Computational design notes: a 70-residue minibinder against a bacterial cyclic nucleotide-binding domain protein

The target is a cyclic nucleotide-binding domain-containing protein from Bacteria.

Target sequence: MQVLQGNGEIIRALRKIPKLQAFDKRDLRKILGCSQILKYGPGETITREDEPDQRIYFIVSGKVRVTRQGVEIKVLARTGDVFGEMRLLSVSARTSSVSAIDETVCLATDVAAMENLRKEDRVAFAAIYYMVMAEVLARRLKETSDELTRVREELQRLKTATGLSGTVGSA

Starting binder sequence: NSDLSENELIFLAGELAALYYVRYGKPPSFDEFLDFVRSTGEVDVDSLSEEQLELFRDAFDEFWRRQLKQ

This is the structural model for those sequences.
């Protein structure tokens, strides 16, 4: 893991993230003020599912693998994809592990570091962050619903094939 | 609840506002939001100090102010 210094190119890359395009440069600068730009090599672990971490990660470039209990759940490869969600309601443990597939650059925002900001800036950052997270949650809900539909269709297909096989065998 | 830091309150309000938005798709009044928060069982809203509740409202208001500009 390598810490890169914030600079104009990284700011420009982050402004290409669709979820952040509605935010002005001052708001983006607030995000960077509580964040690090981190570079990971192929196969490097970024987060662990049971390790305490109050960081939120935005993909700037590269691909990551999301696993839970050793099973790959999905691959995130789009600039602006987010992982490492904070779960205040249950005092956070991460639900999944994340590792780099190839060279991956992330913006890692440290929620705990925000204690050093003015109250108004913390409120503004939280609003920006949870607007982004609302879109991520909505997308995940849709993906989960679609996958449930596919699994139900596959289950029905297997039940039909098994029933047809049993019926033919009896005859 | 009285153990919640300012950051915890700010981010909790934002998280719960985001969950409300995902579930219902429209902004609530603050009173409707508090009823939602009570229904979750995650925060004892009635034990928050006046200062804490005001902070909770500030975070709620900022979330919806930005969301409605989208």
């Amino acid at each position: 893991m390598q810490v890169l210094q914030g600079n104009g190119e990284i700011i420009r890359a982050l402004r290409k993230i669709p979820k952040l395009q509605a935010f002005d440069k001052r708001d983006l600068r607030k995000i960077l003020g509580c964040s690090q730009i981190l570079k990971y090599g192929p196969g490097e672990t970024i987060t662990r599912e049971d390790e305490p971490d109050q960081r939120i990660y935005f993909i700037v470039s590269g691909k990551v693998r999301v696993t839970r209990q050793g099973v790959e759940i999905k691959v995130l490869a789009r600039t602006g994809d987010v992982f490492g969600e904070m779960r205040l309601l249950s005092v956070s443990a991460r639900t999944s592990s994340v590792s780099a597939i190839d060279e991956t650059v992330c913006l890692a925002t440290d929620v705990a570091a925000m204690e050093n900001l003015r109250k108004e800036d913390r409120v503004a950052f939280a609003a920006i962050y949870y607007m982004v997270m609302a879109e991520v949650l909505a997308r995940r809900l849709k993906e989960t619903s679609d996958e449930l539909t596919r699994v139900r269709e596959e289950l029905q297909r297997l039940k039909t094939a098994t029933g047809l096989s049993g019926t033919v065998g009896s005859a | 609840n009285s153990d919640l830091s300012e950051n915890e309150l700010i981010f909790l309000a934002g998280e719960l506002a985001a969950l409300y938005y995902v579930r219902y798709g429209k902004p609530p009044s603050f009173d409707e939001f508090l009823d939602f928060v009570r229904s979750t069982g995650e925060v004892d809203v009635d034990s928050l100090s006046e200062e804490q509740l005001e902070l909770f409202r500030d975070a709620f208001d900022e979330f919806w102010r930005r969301q409605l500009k989208q």

All structures here are computed models, and whether each change helped or hurt binding is likewise a computer prediction that no experiment has checked.

1. The first design carried one mutation, E6L, in helix 1 of the binder. In the starting design, E6 formed a salt bridge with the target's R122. Predicted affinity for the E6L variant went down sharply, and the starting design remained the best design so far. The model no longer placed the binder reliably, so no contacts could be read for L6. A likely reason is charge: glutamate can pair with the positive R122, and leucine cannot.

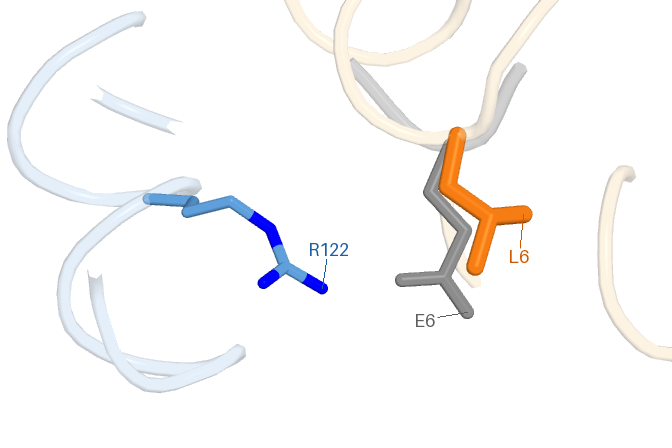
Close-up of E6L, with the old side chain in gray, the new one in orange and the target's R122 in blue. In every panel, a dashed line is a polar contact in that particular model; the description keeps to bonds found in a majority of the models.

2. The next design changed L12, also in helix 1, to glutamine: L12Q. L12 had rested against L88 and L89, two greasy residues in a target loop. The L12Q variant showed strongly reduced binding to the target in the prediction, and the mutation was dropped. Q12 only grazed the target's R87. Elsewhere, the binder's R66 gained contact with F23 and its Q70 with K19, but these did not make up for the change. Probably a polar side chain was a poor substitute for a hydrophobic one beside the two leucines.

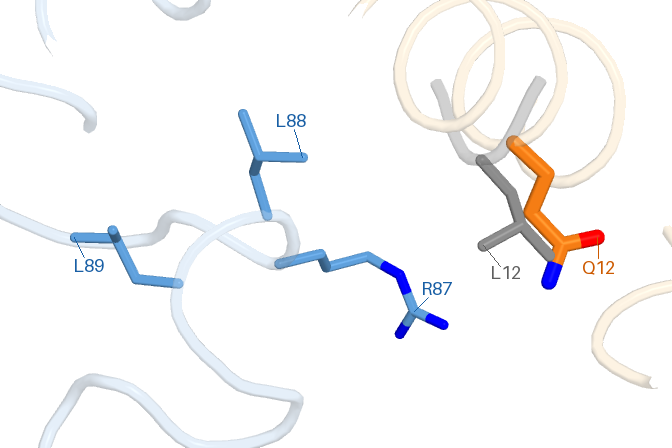
Close-up of L12Q, with the target's R87, L88 and L89.

3. This design combined two mutations in helix 3, E62T and Q67F. E62 had lain against the target's V123 and A127, while Q67 had made only slight contact with M131. Were the binder to take on E62T and Q67F, the predicted result would be a large loss of binding. The best design so far was still the starting one. No dependable pose emerged, so the contacts of T62 and F67 are unknown. Nor can the loss be assigned to either mutation, because they were made together.

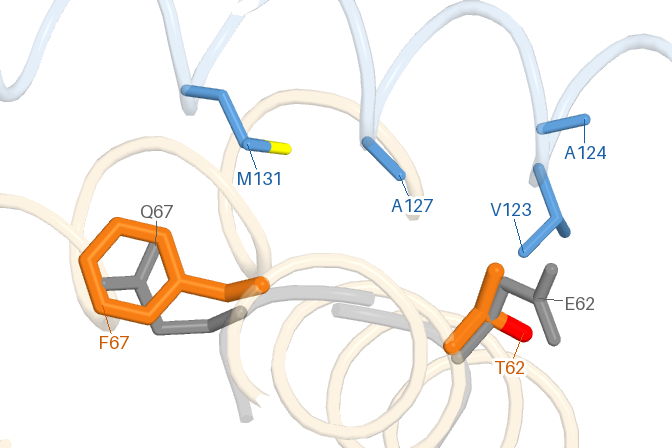
Close-up of E62T and Q67F, with the target's V123, A124, A127 and M131.

4. Two helix 1 mutations came next, F11E and G14S. F11 had been buried among the target's L88, V111, M114, F125, A126 and Y130; G14 had only brushed Y130. Predicted affinity for the F11E, G14S variant went down sharply, and neither mutation was kept. The model again lost a trustworthy placement. A negative charge among so many hydrophobic residues would be expected to be costly, which makes F11E a plausible culprit, but G14S was not tested separately.

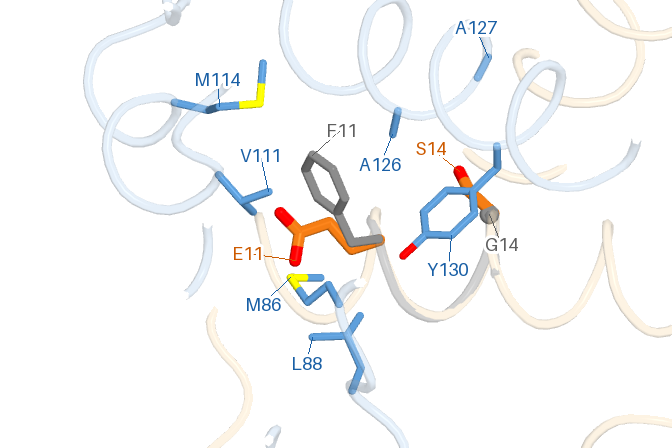
Close-up of F11E and G14S, the variant laid onto the earlier design's pose, with the target's M86, L88, V111, M114, A126, A127 and Y130.

5. Position 11 was changed again, this time to methionine, together with a mutation in the loop before helix 1: D3N, F11M. D3 had no steady contact with the target, and F11 had the broad hydrophobic contacts described above. The D3N, F11M variant showed improved binding to the target in the prediction. Both mutations were carried forward in the new best design so far. M11 kept V111, M114 and Y130 but gave up L88, F125 and A126. N7 gained contact with M114, while E6 lost its salt bridge with R122 and L55 its contact with K119. N3 still had no steady contact. The gain is not explained by the contact pattern, which shrank overall; perhaps methionine's flexible, nonpolar chain suited this greasy site better than a rigid ring.

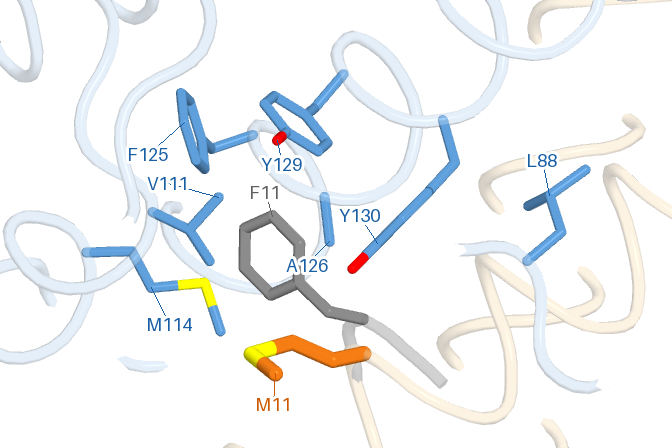
Close-up of F11M, with the target's L88, V111, M114, F125, A126, Y129 and Y130.

6. The next design changed Q67 in helix 3 to methionine: Q67M. Q67 now rested on the target's M131. Were the binder to take on Q67M, the predicted result would be an improvement in binding. This mutation was kept, so the best design so far now carried D3N, F11M and Q67M. M67 held on to M131 and added E135. Nearby, Y21 and V22 reached A138 and F63 reached A134, while Y21 lost its contact and H-bond with E135, and E62 lost A124. Methionine is less polar than glutamine, which probably suited the methionine and alanines here.

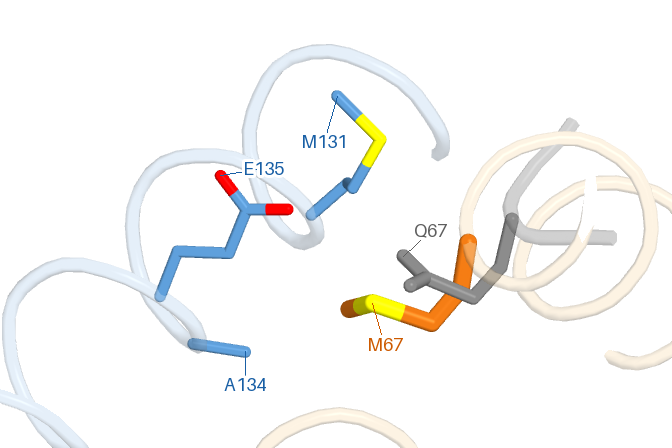
Close-up of Q67M, with the target's M131, A134 and E135.

7. Here the mutation was R66Y, in helix 3. R66 formed a salt bridge with the target's D27 and lay along A127 and I128. Predicted affinity for the R66Y variant stayed about the same, so the best design so far was unchanged. Y66 swapped the salt bridge for an H-bond to D27 and touched F23, D27, A124, A127 and I128. Y21 regained E135 but lost A138, and E62 regained A124. It seems that tyrosine's polar group and its ring together made up for the lost charge.

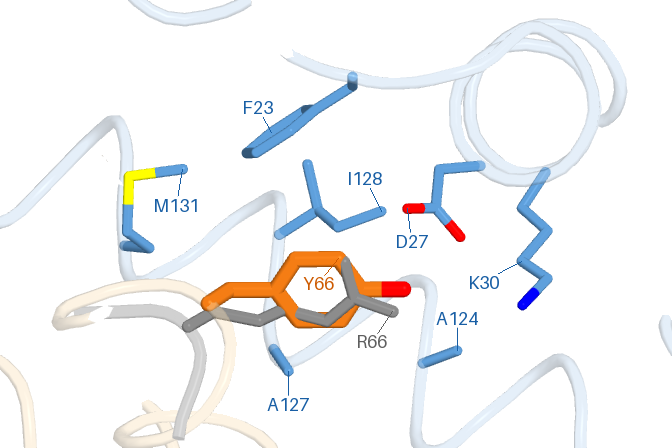
Close-up of R66Y, with the target's F23, D27, K30, A124, A127, I128 and M131.

8. R66Y was paired with a second helix 3 mutation, E51D. E51 had no steady contact with the target, and R66 had the contacts given in design 7. The E51D, R66Y variant showed essentially unchanged binding to the target in the prediction, and neither mutation was adopted. Y66 made the same contacts as before, and D51, like E51, touched nothing steadily. The binder's K69 gained a salt bridge with D27, while Q70 lost M131. With R66 gone, D27 was probably free to pair with another positive side chain.

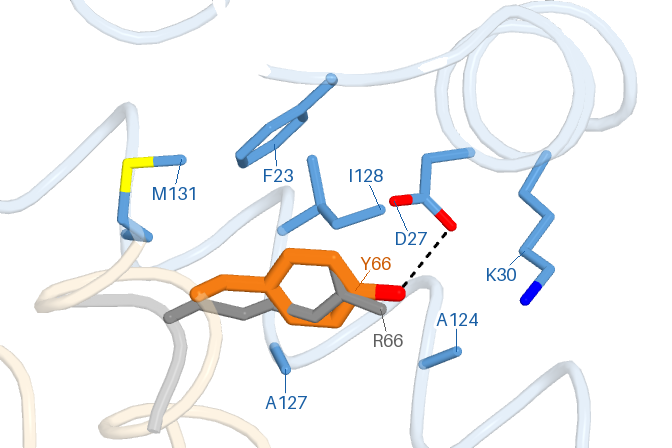
Close-up of R66Y in the E51D, R66Y variant, with the target's F23, D27, K30, A124, A127, I128 and M131.

9. E62, in helix 3, was cut back to alanine: E62A. E62 had rested on V123 and A127. Were the binder to take on E62A, the predicted result would be roughly no change in binding, and the best design so far stayed in place. A62 only skimmed V123 and A127, and R66 picked up A124. The glutamate's contacts with these two nonpolar residues therefore seem to have contributed little.

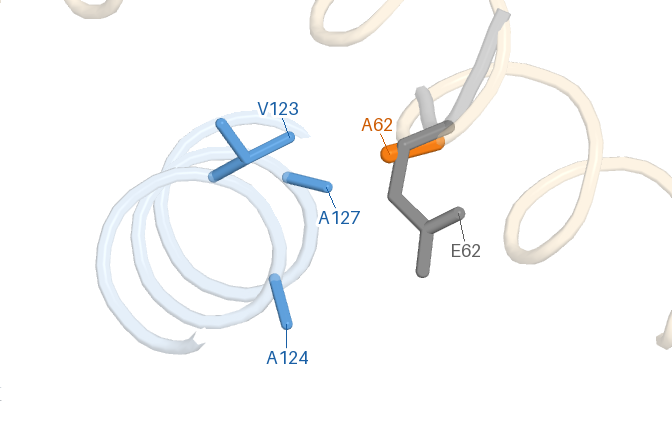
Close-up of E62A, with the target's V123, A124 and A127.

10. This design joined R66Y to E42K, a charge reversal in a binder loop. E42 had lain against the target's L89, and R66 had its usual salt bridge with D27. Predicted affinity for the E42K, R66Y variant stayed about the same, and the mutations were set aside. K42 had only a glancing contact with S90, and L16 lost L89. Y66 kept its H-bond to D27 and the contacts seen in design 7, and added M131; K69 again formed a salt bridge with D27. E42 had no charged partner on the target, which may be why reversing its charge mattered little.

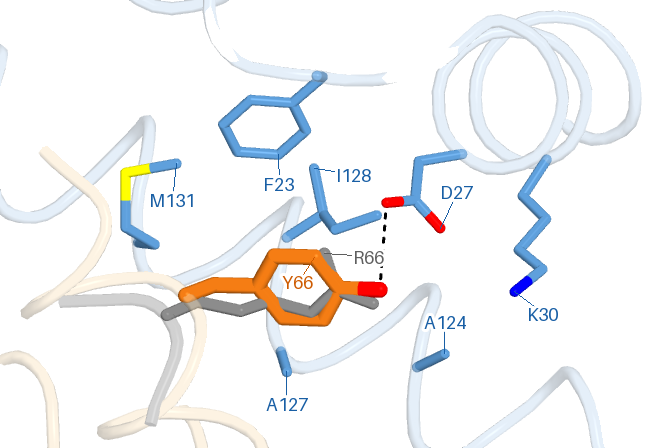
Close-up of R66Y in the E42K, R66Y variant, with the target's F23, D27, K30, A124, A127, I128 and M131.

11. Two distant positions were changed together: E6F in helix 1 and M67A in helix 3. In the best design so far, E6 formed a salt bridge with the target's K119, and M67 lay against M131 and E135. The E6F, M67A variant showed strongly reduced binding to the target in the prediction, and both mutations were rejected. The model found no reliable pose. Losing the negative charge at position 6 probably hurt, as it seemed to in design 1, but the share due to M67A is unknown.

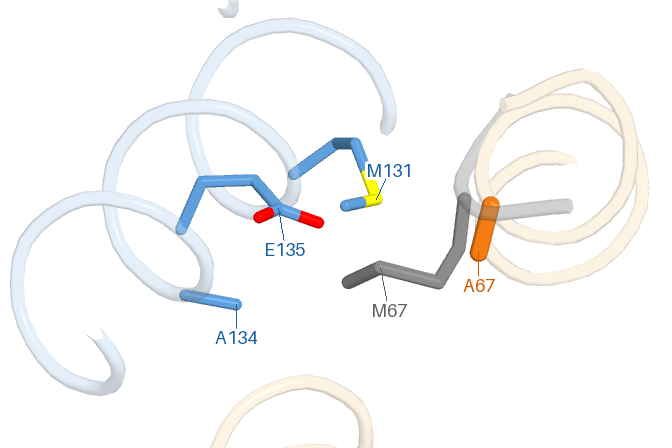
Close-up of M67A, with the target's M131, A134 and E135.

12. M67 was then changed alone, to tryptophan: M67W. The methionine's contacts were M131 and E135. Were the binder to take on M67W, the predicted result would be a loss of binding, so M67 stayed. W67 had only a light touch on M131. Y21 also lost A138, and F63 lost A134. The large, rigid ring system probably fitted poorly in a space that suited a slimmer side chain.

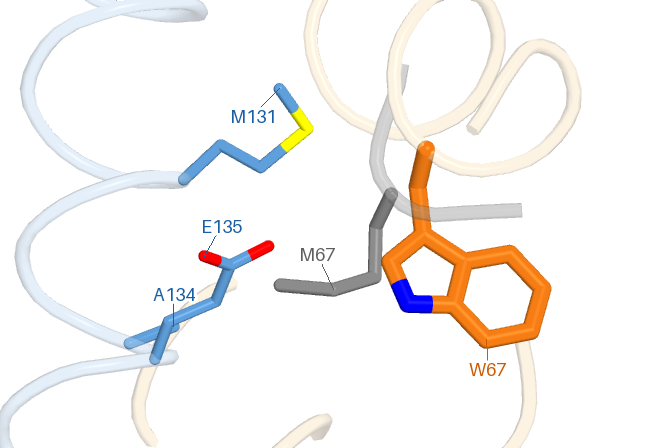
Close-up of M67W, with the target's M131, A134 and E135.

13. E15, in helix 1, was shortened to serine: E15S. E15 had touched the target's L88, L89 and Y130, and its side chain formed an H-bond to the backbone of L89. Predicted affinity for the E15S variant stayed about the same, and the best design so far did not change. S15 kept only Y130. L16 and E42 lost L89, and Y21 lost A138, while the backbone of M11 gained an H-bond to Y130. The contacts do not show why so many losses cost so little.

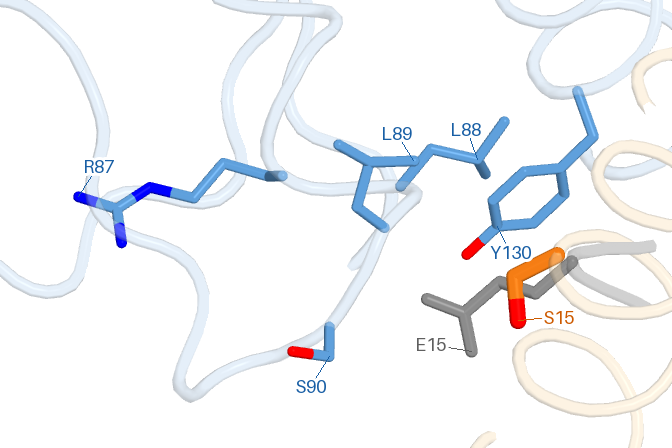
Close-up of E15S, with the target's R87, L88, L89, S90 and Y130.

14. R66Y returned with D58E, another helix 3 mutation. D58 had only grazed V123, and R66 held D27, A127 and I128. The D58E, R66Y variant showed nearly unchanged binding to the target in the prediction, and neither mutation was carried forward. E58 still only grazed V123. Y66 formed its H-bond to D27 and touched F23, D27, A127 and I128. K69 reached F23 and formed a salt bridge with D27, while Q70 lost M131. D58E kept the same charge at the edge of the interface, so a small effect is unsurprising.

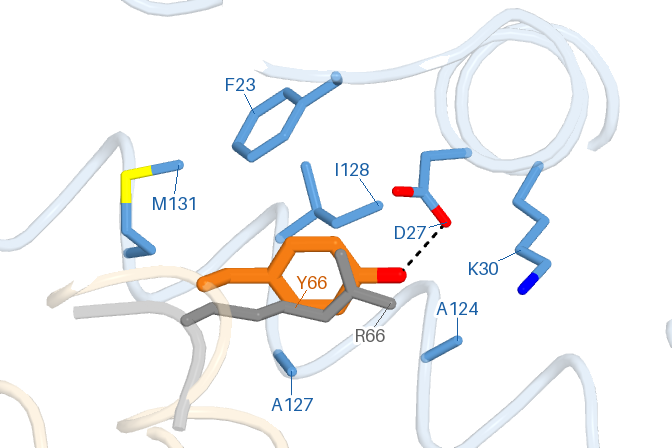
Close-up of R66Y in the D58E, R66Y variant, with the target's F23, D27, K30, A124, A127, I128 and M131.

15. Two helix 1 mutations followed, N7F and Y21A. N7 had touched M114 and R122, with an H-bond to R122, and Y21 had rested on A134 and A138. Were the binder to take on N7F and Y21A, the predicted result would be a large loss of binding, and the best design so far was kept. F7 touched V111, M114, E115 and R122 but no longer had the H-bond, and A21 made no steady contact. E6 switched its salt bridge from K119 to R122, L55 gained K119, M11 exchanged M114 for A126, and M67 lost E135. The lost H-bond and the lost tyrosine ring may both have mattered, but the pair cannot be separated.

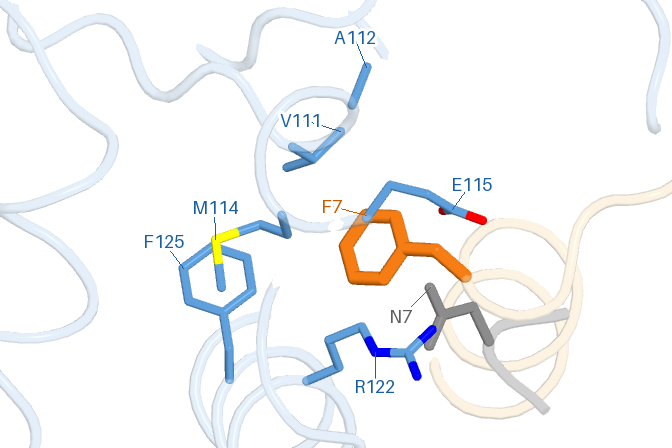
Close-up of N7F, with the target's V111, A112, M114, E115, R122 and F125.

16. This design combined L16Y in helix 1 with E62N in helix 3. L16 had rested on the target's L89, and E62 on V123 and A127. Predicted affinity for the L16Y, E62N variant went down sharply, and neither mutation was kept. No reliable pose was obtained. E62A had been tolerated, so suspicion falls more on L16Y, whose bulkier, more polar side chain may suit L89 poorly. Still, E62N was never tried alone.

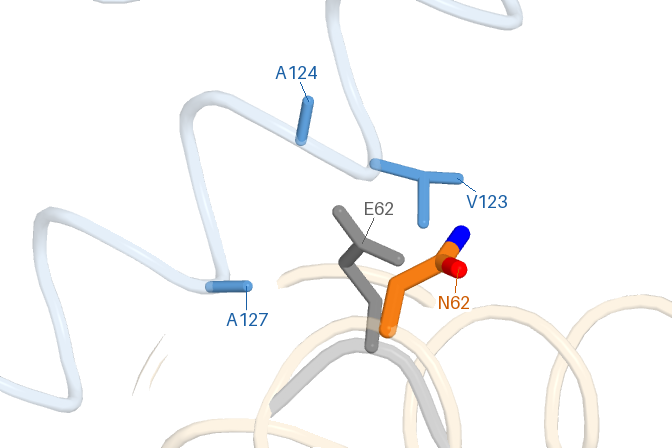
Close-up of E62N, the variant laid onto the earlier design's pose, with the target's V123, A124 and A127.

The best design overall was the one from design 6, carrying D3N, F11M and Q67M. It was predicted to bind much better than the starting design.

Final binder sequence: NSNLSENELIMLAGELAALYYVRYGKPPSFDEFLDFVRSTGEVDVDSLSEEQLELFRDAFDEFWRRMLKQ

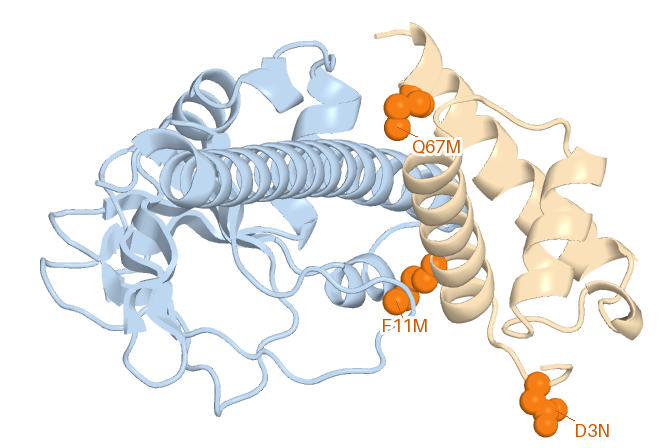
The whole final complex, with the target in pale blue, the binder in pale orange and the side chains that differ from the start shown as orange spheres.

What this target wants from a binder, as far as the predictions go, is a largely nonpolar surface with a few well-placed polar groups. On helix 1, they favor a negative side chain at position 6, near the target's K119 and R122, and leucine at position 12, where glutamine was costly. Position 11 faces V111 and M114 and appears to favor methionine, though that gain came with D3N; a charge there is best avoided, though F11E was tested only alongside G14S. N7, L16 and Y21 are safest left alone, since changes there were costly, but only in pairs. On helix 3, position 67 favors methionine beside M131 and E135, better than glutamine or tryptophan. Position 66 can be arginine or tyrosine, as both engage D27. Positions 15 and 62 look more forgiving: E15S and E62A changed little, although E62T and E62N appeared in pairs that failed badly. The predictions advise against removing the charge at position 6, placing polar groups against the leucines, or assuming that a bigger side chain will bind better.